The target is a VOC domain-containing protein from bacteria, possibly one domain of a longer chain; the VOC (vicinal oxygen chelate) superfamily includes many metal-dependent enzymes.

Target sequence: MITGLAHTGICVPDCAAAVAFYREVLGLQVLSPPFVMAGNAIRDDMGGLVSDPTMKAAIVGLPGDGDRVLEVIEYLNIEGSGHRAAAALSDHGLTHVALICDDLDSTRADLESKGVRFLVDGIAEVARVRTTWFADPWGVVFILVEKSRPERPYFAQWD

The site centers on the target's V30, L31, S32, F35, V36 and M37, which lie in strands, with P33 and P34 in a loop between them. Around these sit V19 and R23 on a helix, I59 on another strand, and the loop residues A38, G39, P63 and G64. The surface is mostly hydrophobic, with R23 as its charged residue and S32 offering a polar side chain.

The binder is an 80-residue helical minibinder.

Starting binder sequence: SEEELLKELFILYVKFVYEANGETEKAKALVAALKKLSPEEVLKKGKEKLPPETQETFDAYFVDGDNSISLAEMVKLNQQ

Co-folded model of the target and the binder:
């Protein structure tokens, strides 16, 4: 029985650089560092999907947020094709990752000062959450969400 | 020497945790301290230096798993 949603995987050309961005710019904590892994356990797990991988992998997130983390992977012995930029949110497949923040105005201003590319001009309000959208250097699309009732789930912001 | 290799791999892991969190000077000091300990002491006492969320991660990857790649090769891969 499935009991929860957990991590999201992000494939990048440079794991250490991506981890530095997620820590320094987004304020996420490094829960497991960029570390090289290979061998039979990795081949048993994913060898049918990726041939004989040697990978550098890390985990970033917030302490105490359970299984909700980002897993950042670089394949050292397999060439990745460019990047998959989501040209539009209407493209089929995974489109974005959501991040919760406590103050969207100051968070957006901080990220802009650090060179983050925002995909929309300002902040919108919908269903009692405030939102704005940005892309990371590798083309991953994020939505920043400020909840009007921080103690409630994202989707349950009214009485 | 399997114990010594596991010690070396764990010390690299701890080093990388601190470096990845921007604590390079603490990483150097902790590595130097851990190198003075026996393999058993490193694994026991060194885990207490990791953030609570990461204390069991090393065991899941390297101690508890059936890994056919040698510990020497894992150390070599992570020293680059």
């Amino acid at each position: 029985m499935i009991t929860g949603l957990a991590h999201t995987g992000i494939c990048v050309p440079d794991c250490a650089a991506a981890v530095a961005f997620y820590r320094e710019v987004l304020g996420l904590q490094v829960l497991s560092p960029p570390f090289v892994m290979a061998g039979n356990a990795i081949r048993d797990d994913m060898g049918g999907l990726v041939s004989d991988p040697t990978m550098k992998a890390a985990i970033v997130g917030l302490p105490g947020d359970g299984d909700r983390v980002l897993e950042v992977i670089e394949y050292l012995n397999i060439e990745g094709s460019g990047h998959r930029a989501a040209a539009a949110l209407s493209d089929h497949g995974l489109t974005h990752v959501a991040l919760i923040c406590d103050d969207l105005d100051s968070t957006r201003a901080d990220l802009e000062s650090k060179g983050v590319r925002f995909l929309v001009d300002g902040i919108a309000e919908v269903a009692r959450v405030r939102t704005t959208w940005f892309a990371d250097p590798w083309g991953v699309v994020f939505i920043l969400v400020e909840k009007s009732r921080p103690e409630r789930p994202y989707f349950a912001q009214w009485d | 020497s399997e114990e010594e290799l596991l010690k070396e791999l764990f010390i690299l892991y701890v080093k990388f945790v601190y470096e990845a969190n921007g604590e390079t000077e603490k990483a150097k000091a902790l590595v130097a301290a851990l190198k003075k300990l026996s393999p058993e002491e490193v694994l026991k006492k060194g885990k207490e230096k990791l953030p609570p969320e990461t204390q069991e991660t090393f065991d899941a990857y390297f101690v508890d798993g059936d890994n056919s790649i040698s510990l020497a090769e894992m150390v070599k891969l992570n020293q680059q």

In the starting design, helix 1 laid L9, Y13, F16 and V17 against the target's P33 and F35, helix 4 brought T54, Y61 and F62 to the strands, and helix 5 added I69, L77 and N78. Everything below, structures and outcomes alike, comes from computer prediction, and real binding may differ.

The first mutant carried G22A and N78G. Binder G22, in the loop after helix 1, only grazed the target's R23. N78, on helix 5, lay against F35 and V36, and its side chain hydrogen-bonded to the backbone of V36. The pair is expected to reduce affinity, so the working design stayed as it was. The model could not place this mutant reliably, so its contacts cannot be read. One likely factor is that glycine has no side chain with which to replace the hydrogen bond of N78.

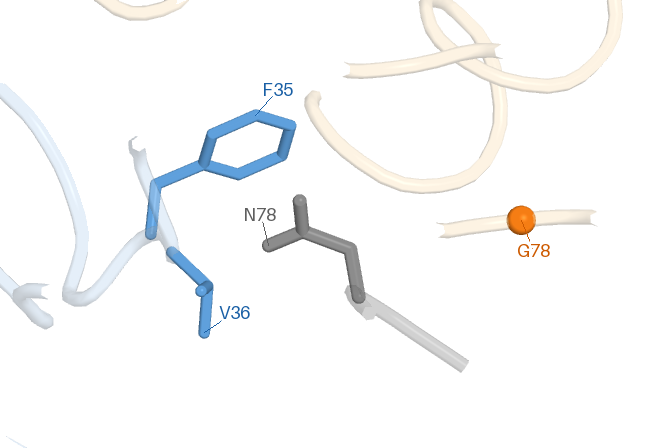
N78->G on the binder, with the old side chain in gray, the new residue in orange and the target's F35 and V36 in blue, laid onto the earlier design's pose. The close-ups each come from a single predicted structure, whose polar contacts are dashed; the text follows the consensus of the predictions, so the two can differ.

The next mutant combined A20->L, N21->M and E53->L. A20 and N21, near the end of helix 1, both touched the target's V30, and A20 also made a backbone hydrogen bond to R23. E53, on helix 4, rested on P63. Together the changes are expected to reduce affinity, and the working design was kept. Again no reliable placement emerged. The larger side chains may have been too bulky for the space beside V30, though the trio cannot show which change mattered.

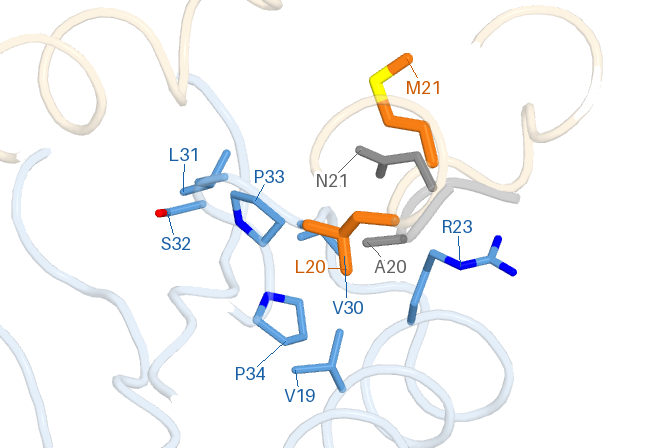
A20->L and N21->M on the binder, beside the target's V19, R23, V30, L31, S32, P33 and P34, laid onto the earlier design's pose.

Another mutant brought V17->W, T57->F and M74->L. V17, on helix 1, sat on the target's P33; T57, on helix 4, was only just within reach of S32; M74, on helix 5, made slight contact with V36, M37 and A38. This combination is expected to enhance affinity, and it became the working design. W17 kept P33 and added a side-chain hydrogen bond to the backbone of V30, F57 reached M37, and L74 still made only slight contact. Larger aromatic surface against a hydrophobic site is a plausible reason, but the three changes were not separated.

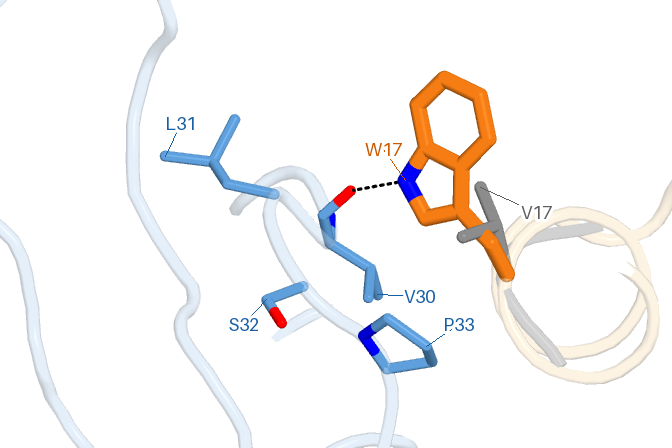
V17->W on the binder, beside the target's V30, L31, S32 and P33.

S68->T, L74->F and N78->D, all on helix 5, were then made together. S68 hydrogen-bonded to the target's R43, L74 lightly touched V36 and A38, and N78 held F35 and V36 as before. This mutant is expected to reduce affinity greatly, and the working design did not change. The model gave no placement worth reading. Aspartate is charged where asparagine is neutral, which may suit a hydrophobic surface poorly, but any of the three could be responsible.

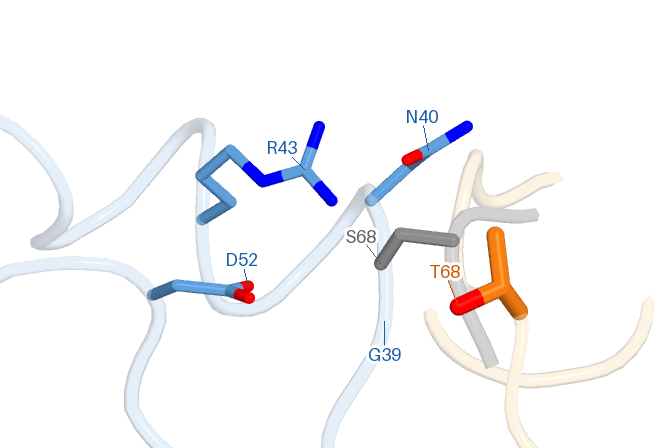
S68->T on the binder, beside the target's G39, N40, R43 and D52, laid onto the earlier design's pose.

V31->A and P52->E lay away from the interface, on helix 2 and helix 4, and neither original residue touched the target. The mutant is expected to enhance affinity and was carried forward. Neither new residue made contact either, and the backbone hydrogen bond from N21 to R23 was absent from the new model. The contacts therefore do not explain the gain.

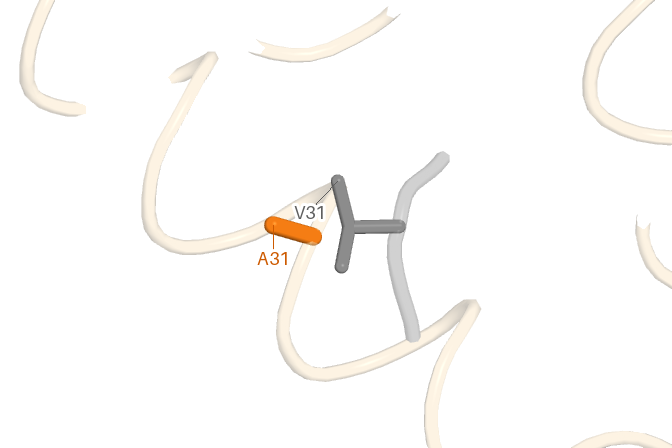
V31->A on the binder, where no target residue lies close enough to be shown.

F57->Y and L74->V came next. F57 rested on the target's M37, while L74 made only marginal contact with A38. The mutant is expected to leave affinity about the same, and the working design was retained. Y57 touched S32, M37 and I59, and V74 settled on A38. Elsewhere F62 reached M37 and S70 hydrogen-bonded to the backbone of N40, but N21 lost V30 and S68 lost its packing on N40. These exchanges may have roughly balanced.

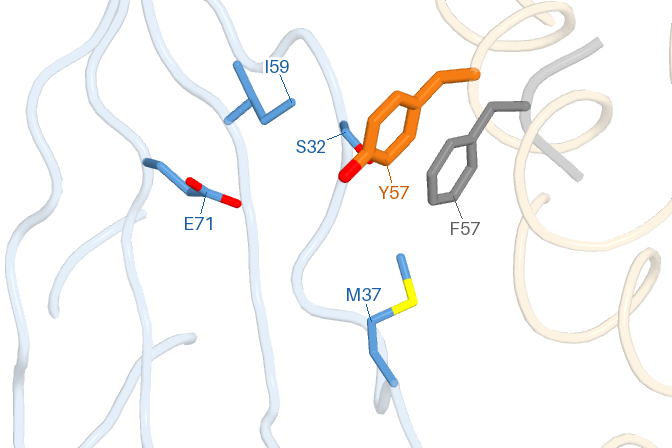
F57->Y on the binder, beside the target's S32, M37, I59 and E71.

In another mutant, A20->E joined S68->K. A20 touched the target's V30 and made its backbone hydrogen bond to R23; S68 packed against N40 and hydrogen-bonded to it. The pair is expected to reduce affinity greatly, leaving the working design in place. E20 did form a salt bridge with R23, kept the backbone hydrogen bond, and touched V30 and P34. K68, however, lost its contact with the target, and N21 lost V30. The new salt bridge evidently did not make up for the rest, perhaps because a charged side chain was set beside hydrophobic residues.

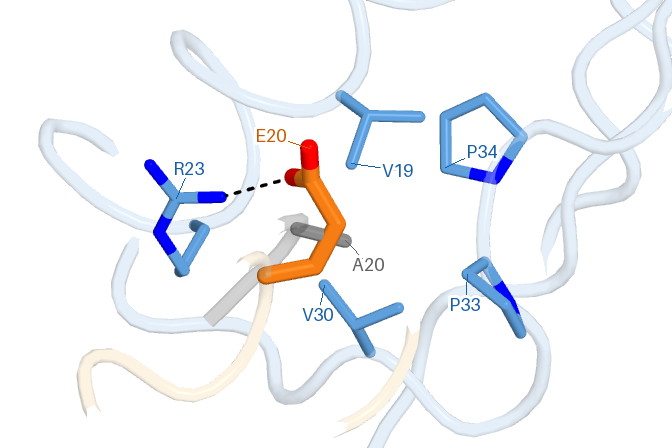
A20->E on the binder, beside the target's V19, R23, V30, P33 and P34.

Y61->L was tried alone. Y61, on helix 4, lay against the target's M37 and I42. This change is expected to reduce affinity, and the working design stood. L61 made no steady contact with the target; F58 gained F35, but N21 lost V30. Because nothing else was changed, the result points to Y61 itself, whose larger aromatic side chain probably covered M37 and I42 better than leucine could.

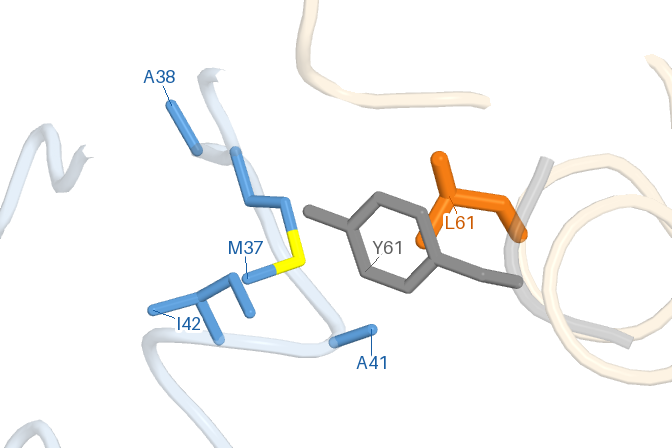
Y61->L on the binder, beside the target's M37, A38, A41 and I42.

N21->D and F57->A were paired next. N21 touched the target's V30, and F57 covered M37. The mutant is expected to reduce affinity greatly, so neither change was kept. No trustworthy placement was available. Alanine offers far less hydrophobic surface than phenylalanine, which may account for part of the loss, while the added charge at position 21 may also have contributed.

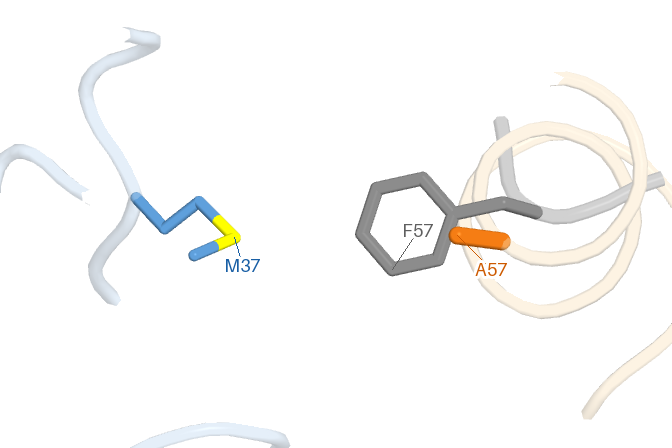
F57->A on the binder, beside the target's M37, laid onto the earlier design's pose.

L12->Y and D66->H followed. L12, on helix 1, lay against the target's F35; D66, in the loop before helix 5, came only marginally near A41. A large reduction in affinity is expected, and the working design remained. Y12 held just a slight contact with F35 and H66 had none, although F62 gained M37. The bulkier, more polar tyrosine may have fitted less well than leucine, but D66->H cannot be ruled out as the cause.

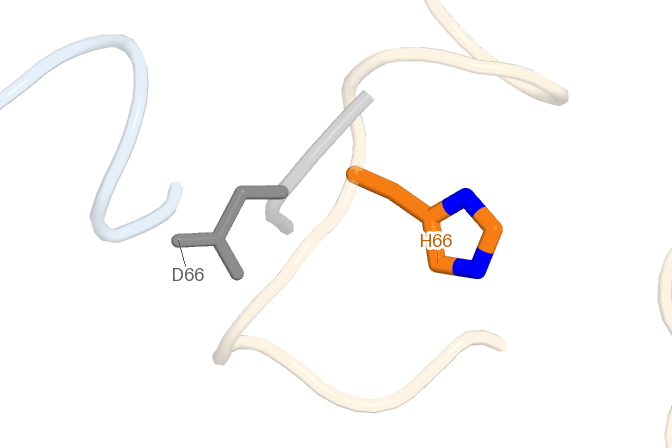
D66->H on the binder, with the old binder laid onto the new pose and no target residue close enough to be shown.

A20->K was then combined with N78->D. A20 still offered its backbone hydrogen bond to the target's R23 and its contact with V30, and N78 its contacts with F35 and V36, including the side-chain hydrogen bond to the V36 backbone. This mutant is expected to reduce affinity greatly, and it was set aside. Its placement was too uncertain to interpret. Lysine would bring positive charge near R23, where repulsion is likely, though the aspartate may have mattered as much.

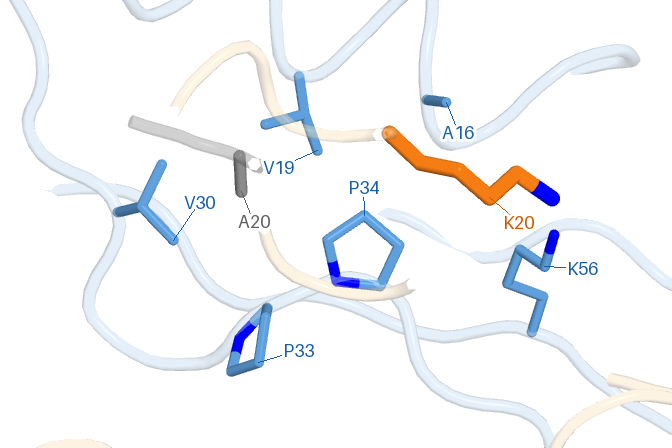
A20->K on the binder, beside the target's A16, V19, V30, P33, P34 and K56, laid onto the earlier design's pose.

L74->F and N78->D were also tested without a third change. L74 made slight contact with the target's A38, and N78 had the same role as before. The pair is expected to reduce affinity greatly, so the working design was unchanged. Once more the model offered no dependable contacts. Either the larger aromatic ring at 74 or the charge at 78 could be at fault.

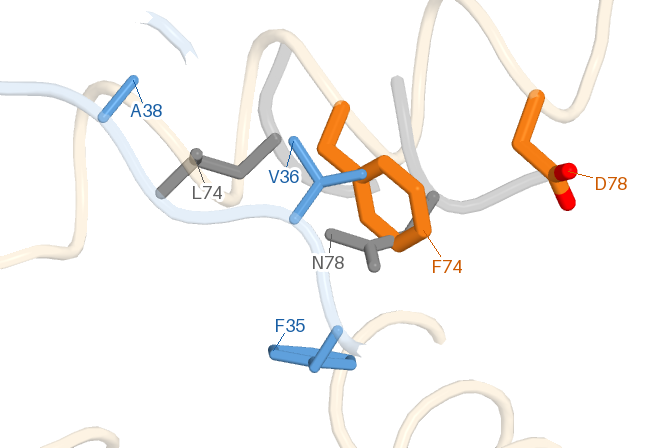
L74->F and N78->D on the binder, beside the target's F35, V36 and A38, laid onto the earlier design's pose.

I69->Q was a single change on helix 5, where I69 lay against the target's A38 and G39. It is expected to enhance affinity, and the mutant became the working design. Q69 made only slight contact with N40, while L74 moved onto A38 and S68 lost its packing on N40. A polar side chain may simply suit this spot near N40 better than a hydrophobic one, even with less direct contact.

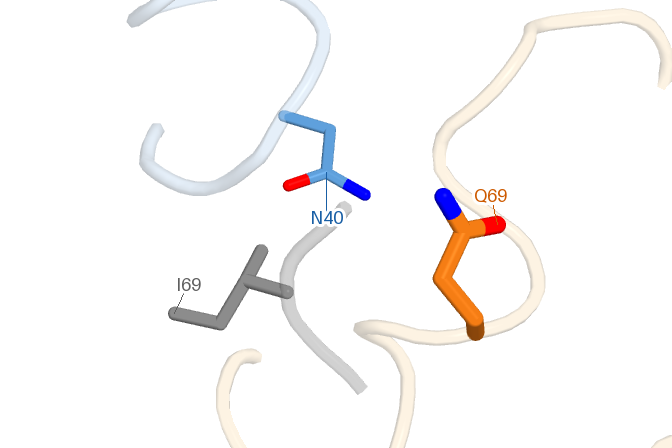
I69->Q on the binder, beside the target's N40, with the old binder laid onto the new pose.

N21->L and F62->P were made together. N21 touched the target's V30, and F62, on helix 4, rested on F35. The mutant is expected to reduce affinity greatly, and the working design held. L21 kept V30, but P62 lost the target. W17 gained L31 and S32 while losing its hydrogen bond to the V30 backbone, and T54 lost both its contact with L31 and its hydrogen bond to that residue's backbone. Proline is poorly tolerated within helices, a likely reason for the disruption, though N21->L was not tested apart from it.

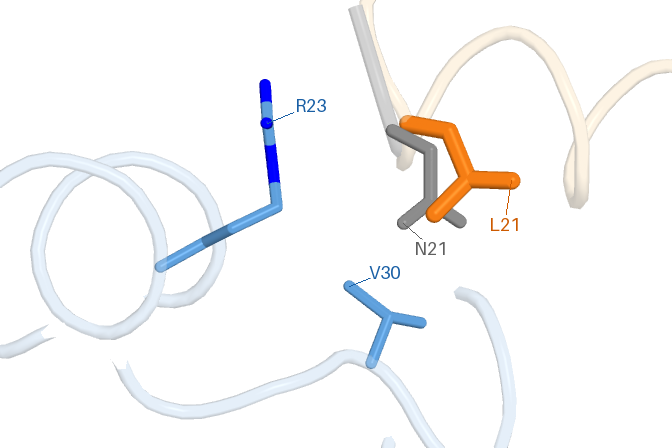
N21->L on the binder, beside the target's R23 and V30.

L9->A and F10->M sat side by side on helix 1. L9 touched the target's F35; F10 touched nothing on the target. The mutant is expected to enhance affinity and was carried forward. Neither A9 nor M10 made steady contact, but N21 regained its backbone hydrogen bond to R23 and F57 reached L31. Those gains may have outweighed the loss at L9, without showing which change brought them.

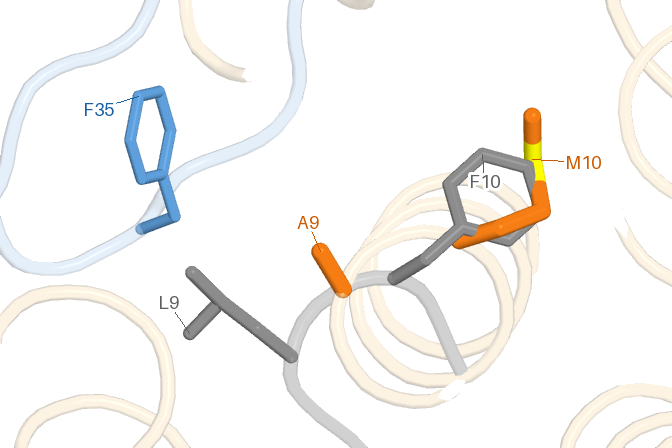
L9->A and F10->M on the binder, beside the target's F35.

N21->H came with F62->W. N21 now held its backbone hydrogen bond to the target's R23, and F62 lay on F35. The pair is expected to reduce affinity greatly, and the working design stayed. The whole pose shifted, and neither H21 nor W62 kept steady contact. W17 lost the V30 backbone, E53 lost its hydrogen bond to the G64 backbone, and F57 lost L31. Tryptophan may have been too large for the space at F35, but the histidine is an equally open possibility.

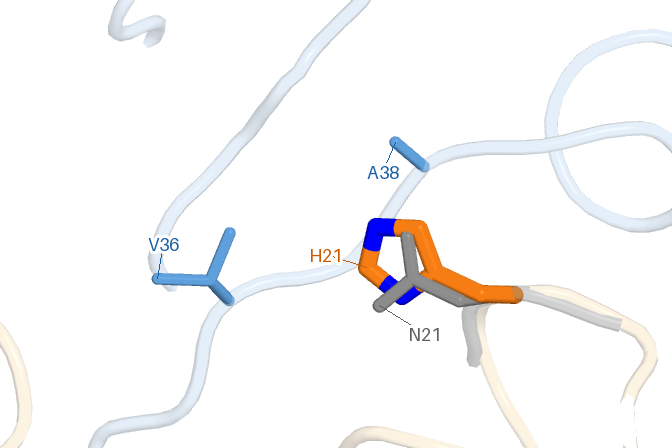
N21->H on the binder, beside the target's V36 and A38, with the old binder laid onto the new pose.

T54->N and F57->M both fell on helix 4. T54 touched the target's L31 and hydrogen-bonded to its backbone; F57 covered L31, S32 and I59. Affinity is expected to be greatly reduced, so the working design was kept. N54 retained the hydrogen bond but not the packing, and M57 kept only S32. A20 gained P33, yet the hydrogen bonds of Y13 to S32, W17 to the V30 backbone and E53 to the G64 backbone all disappeared. Replacing a flat aromatic ring with a flexible chain may have weakened the hydrophobic contact, although N54 could share the blame.

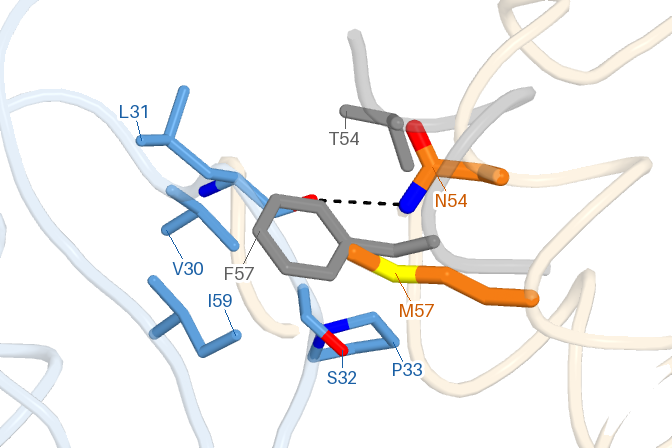
T54->N and F57->M on the binder, beside the target's V30, L31, S32, P33 and I59.

F57->Y and F62->Y changed two helix 4 aromatics at once. F57 rested on the target's L31, S32 and I59, and F62 on F35. Affinity is expected to be nearly unchanged, and the working design was not replaced. Y57 and Y62 kept the same neighbors, which fits the idea that the shared aromatic ring does most of the work at these positions.

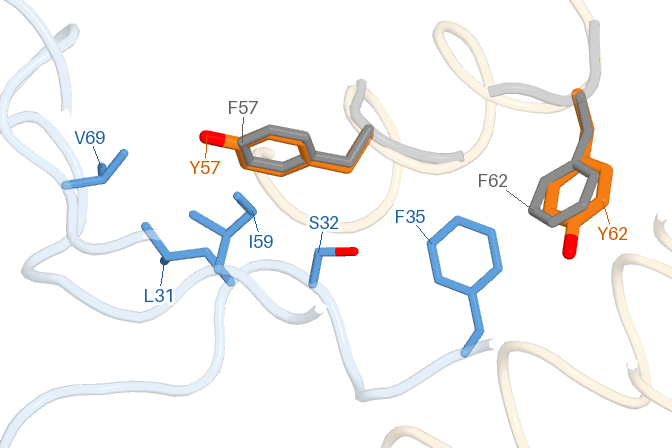
F57->Y and F62->Y on the binder, beside the target's L31, S32, F35, I59 and V69.

The overall best was therefore the mutant that took up L9->A and F10->M, on top of V17->W, V31->A, P52->E, T57->F, I69->Q and M74->L. Its affinity is predicted to be far better than that of the starting design.

Final binder sequence: SEEELLKEAMILYVKFWYEANGETEKAKALAAALKKLSPEEVLKKGKEKLPEETQEFFDAYFVDGDNSQSLAELVKLNQQ

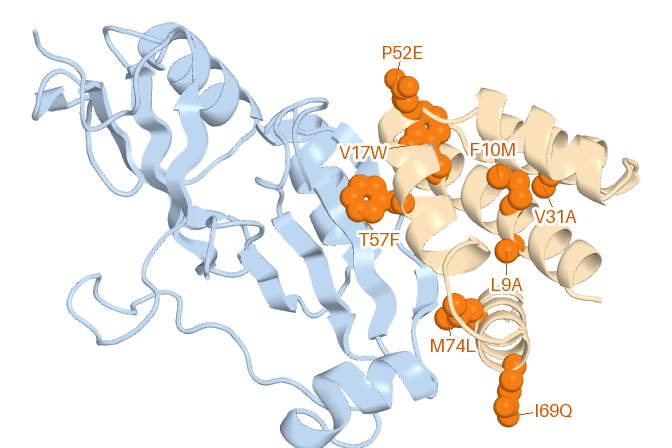
The whole final complex, with the target in pale blue, the binder in pale orange and the side chains that differ from the start as orange spheres.

For this target, the predictions favor a binder that lays aromatic side chains on the hydrophobic strands and adds a few well-placed hydrogen bonds. On helix 4, positions 57 and 62 accepted phenylalanine or tyrosine, while mutants with alanine or methionine at 57, or proline or tryptophan at 62, fared much worse, always alongside another change. Y61 has firmer support, since leucine was worse there on its own. On helix 1, Y13 and F16 cover P33 and F35 in the final model, and W17 adds the V30 backbone, though its benefit was never isolated.

Position 78 is best left as asparagine: glycine and aspartate appeared only in losing mutants, though never alone. Position 20 seems to want a small, neutral residue beside V30 and R23, since leucine, glutamate and lysine all came with losses, again in company. N21 likewise had no successful replacement. At 69, glutamine was better than isoleucine by itself, so not every position at the edge needs to be hydrophobic. The main things to avoid are new charge near V30 or V36, and the loss of aromatic surface on helix 4. The gains that came with changes away from the target remain unexplained by contacts, and are best treated as leads to test one at a time.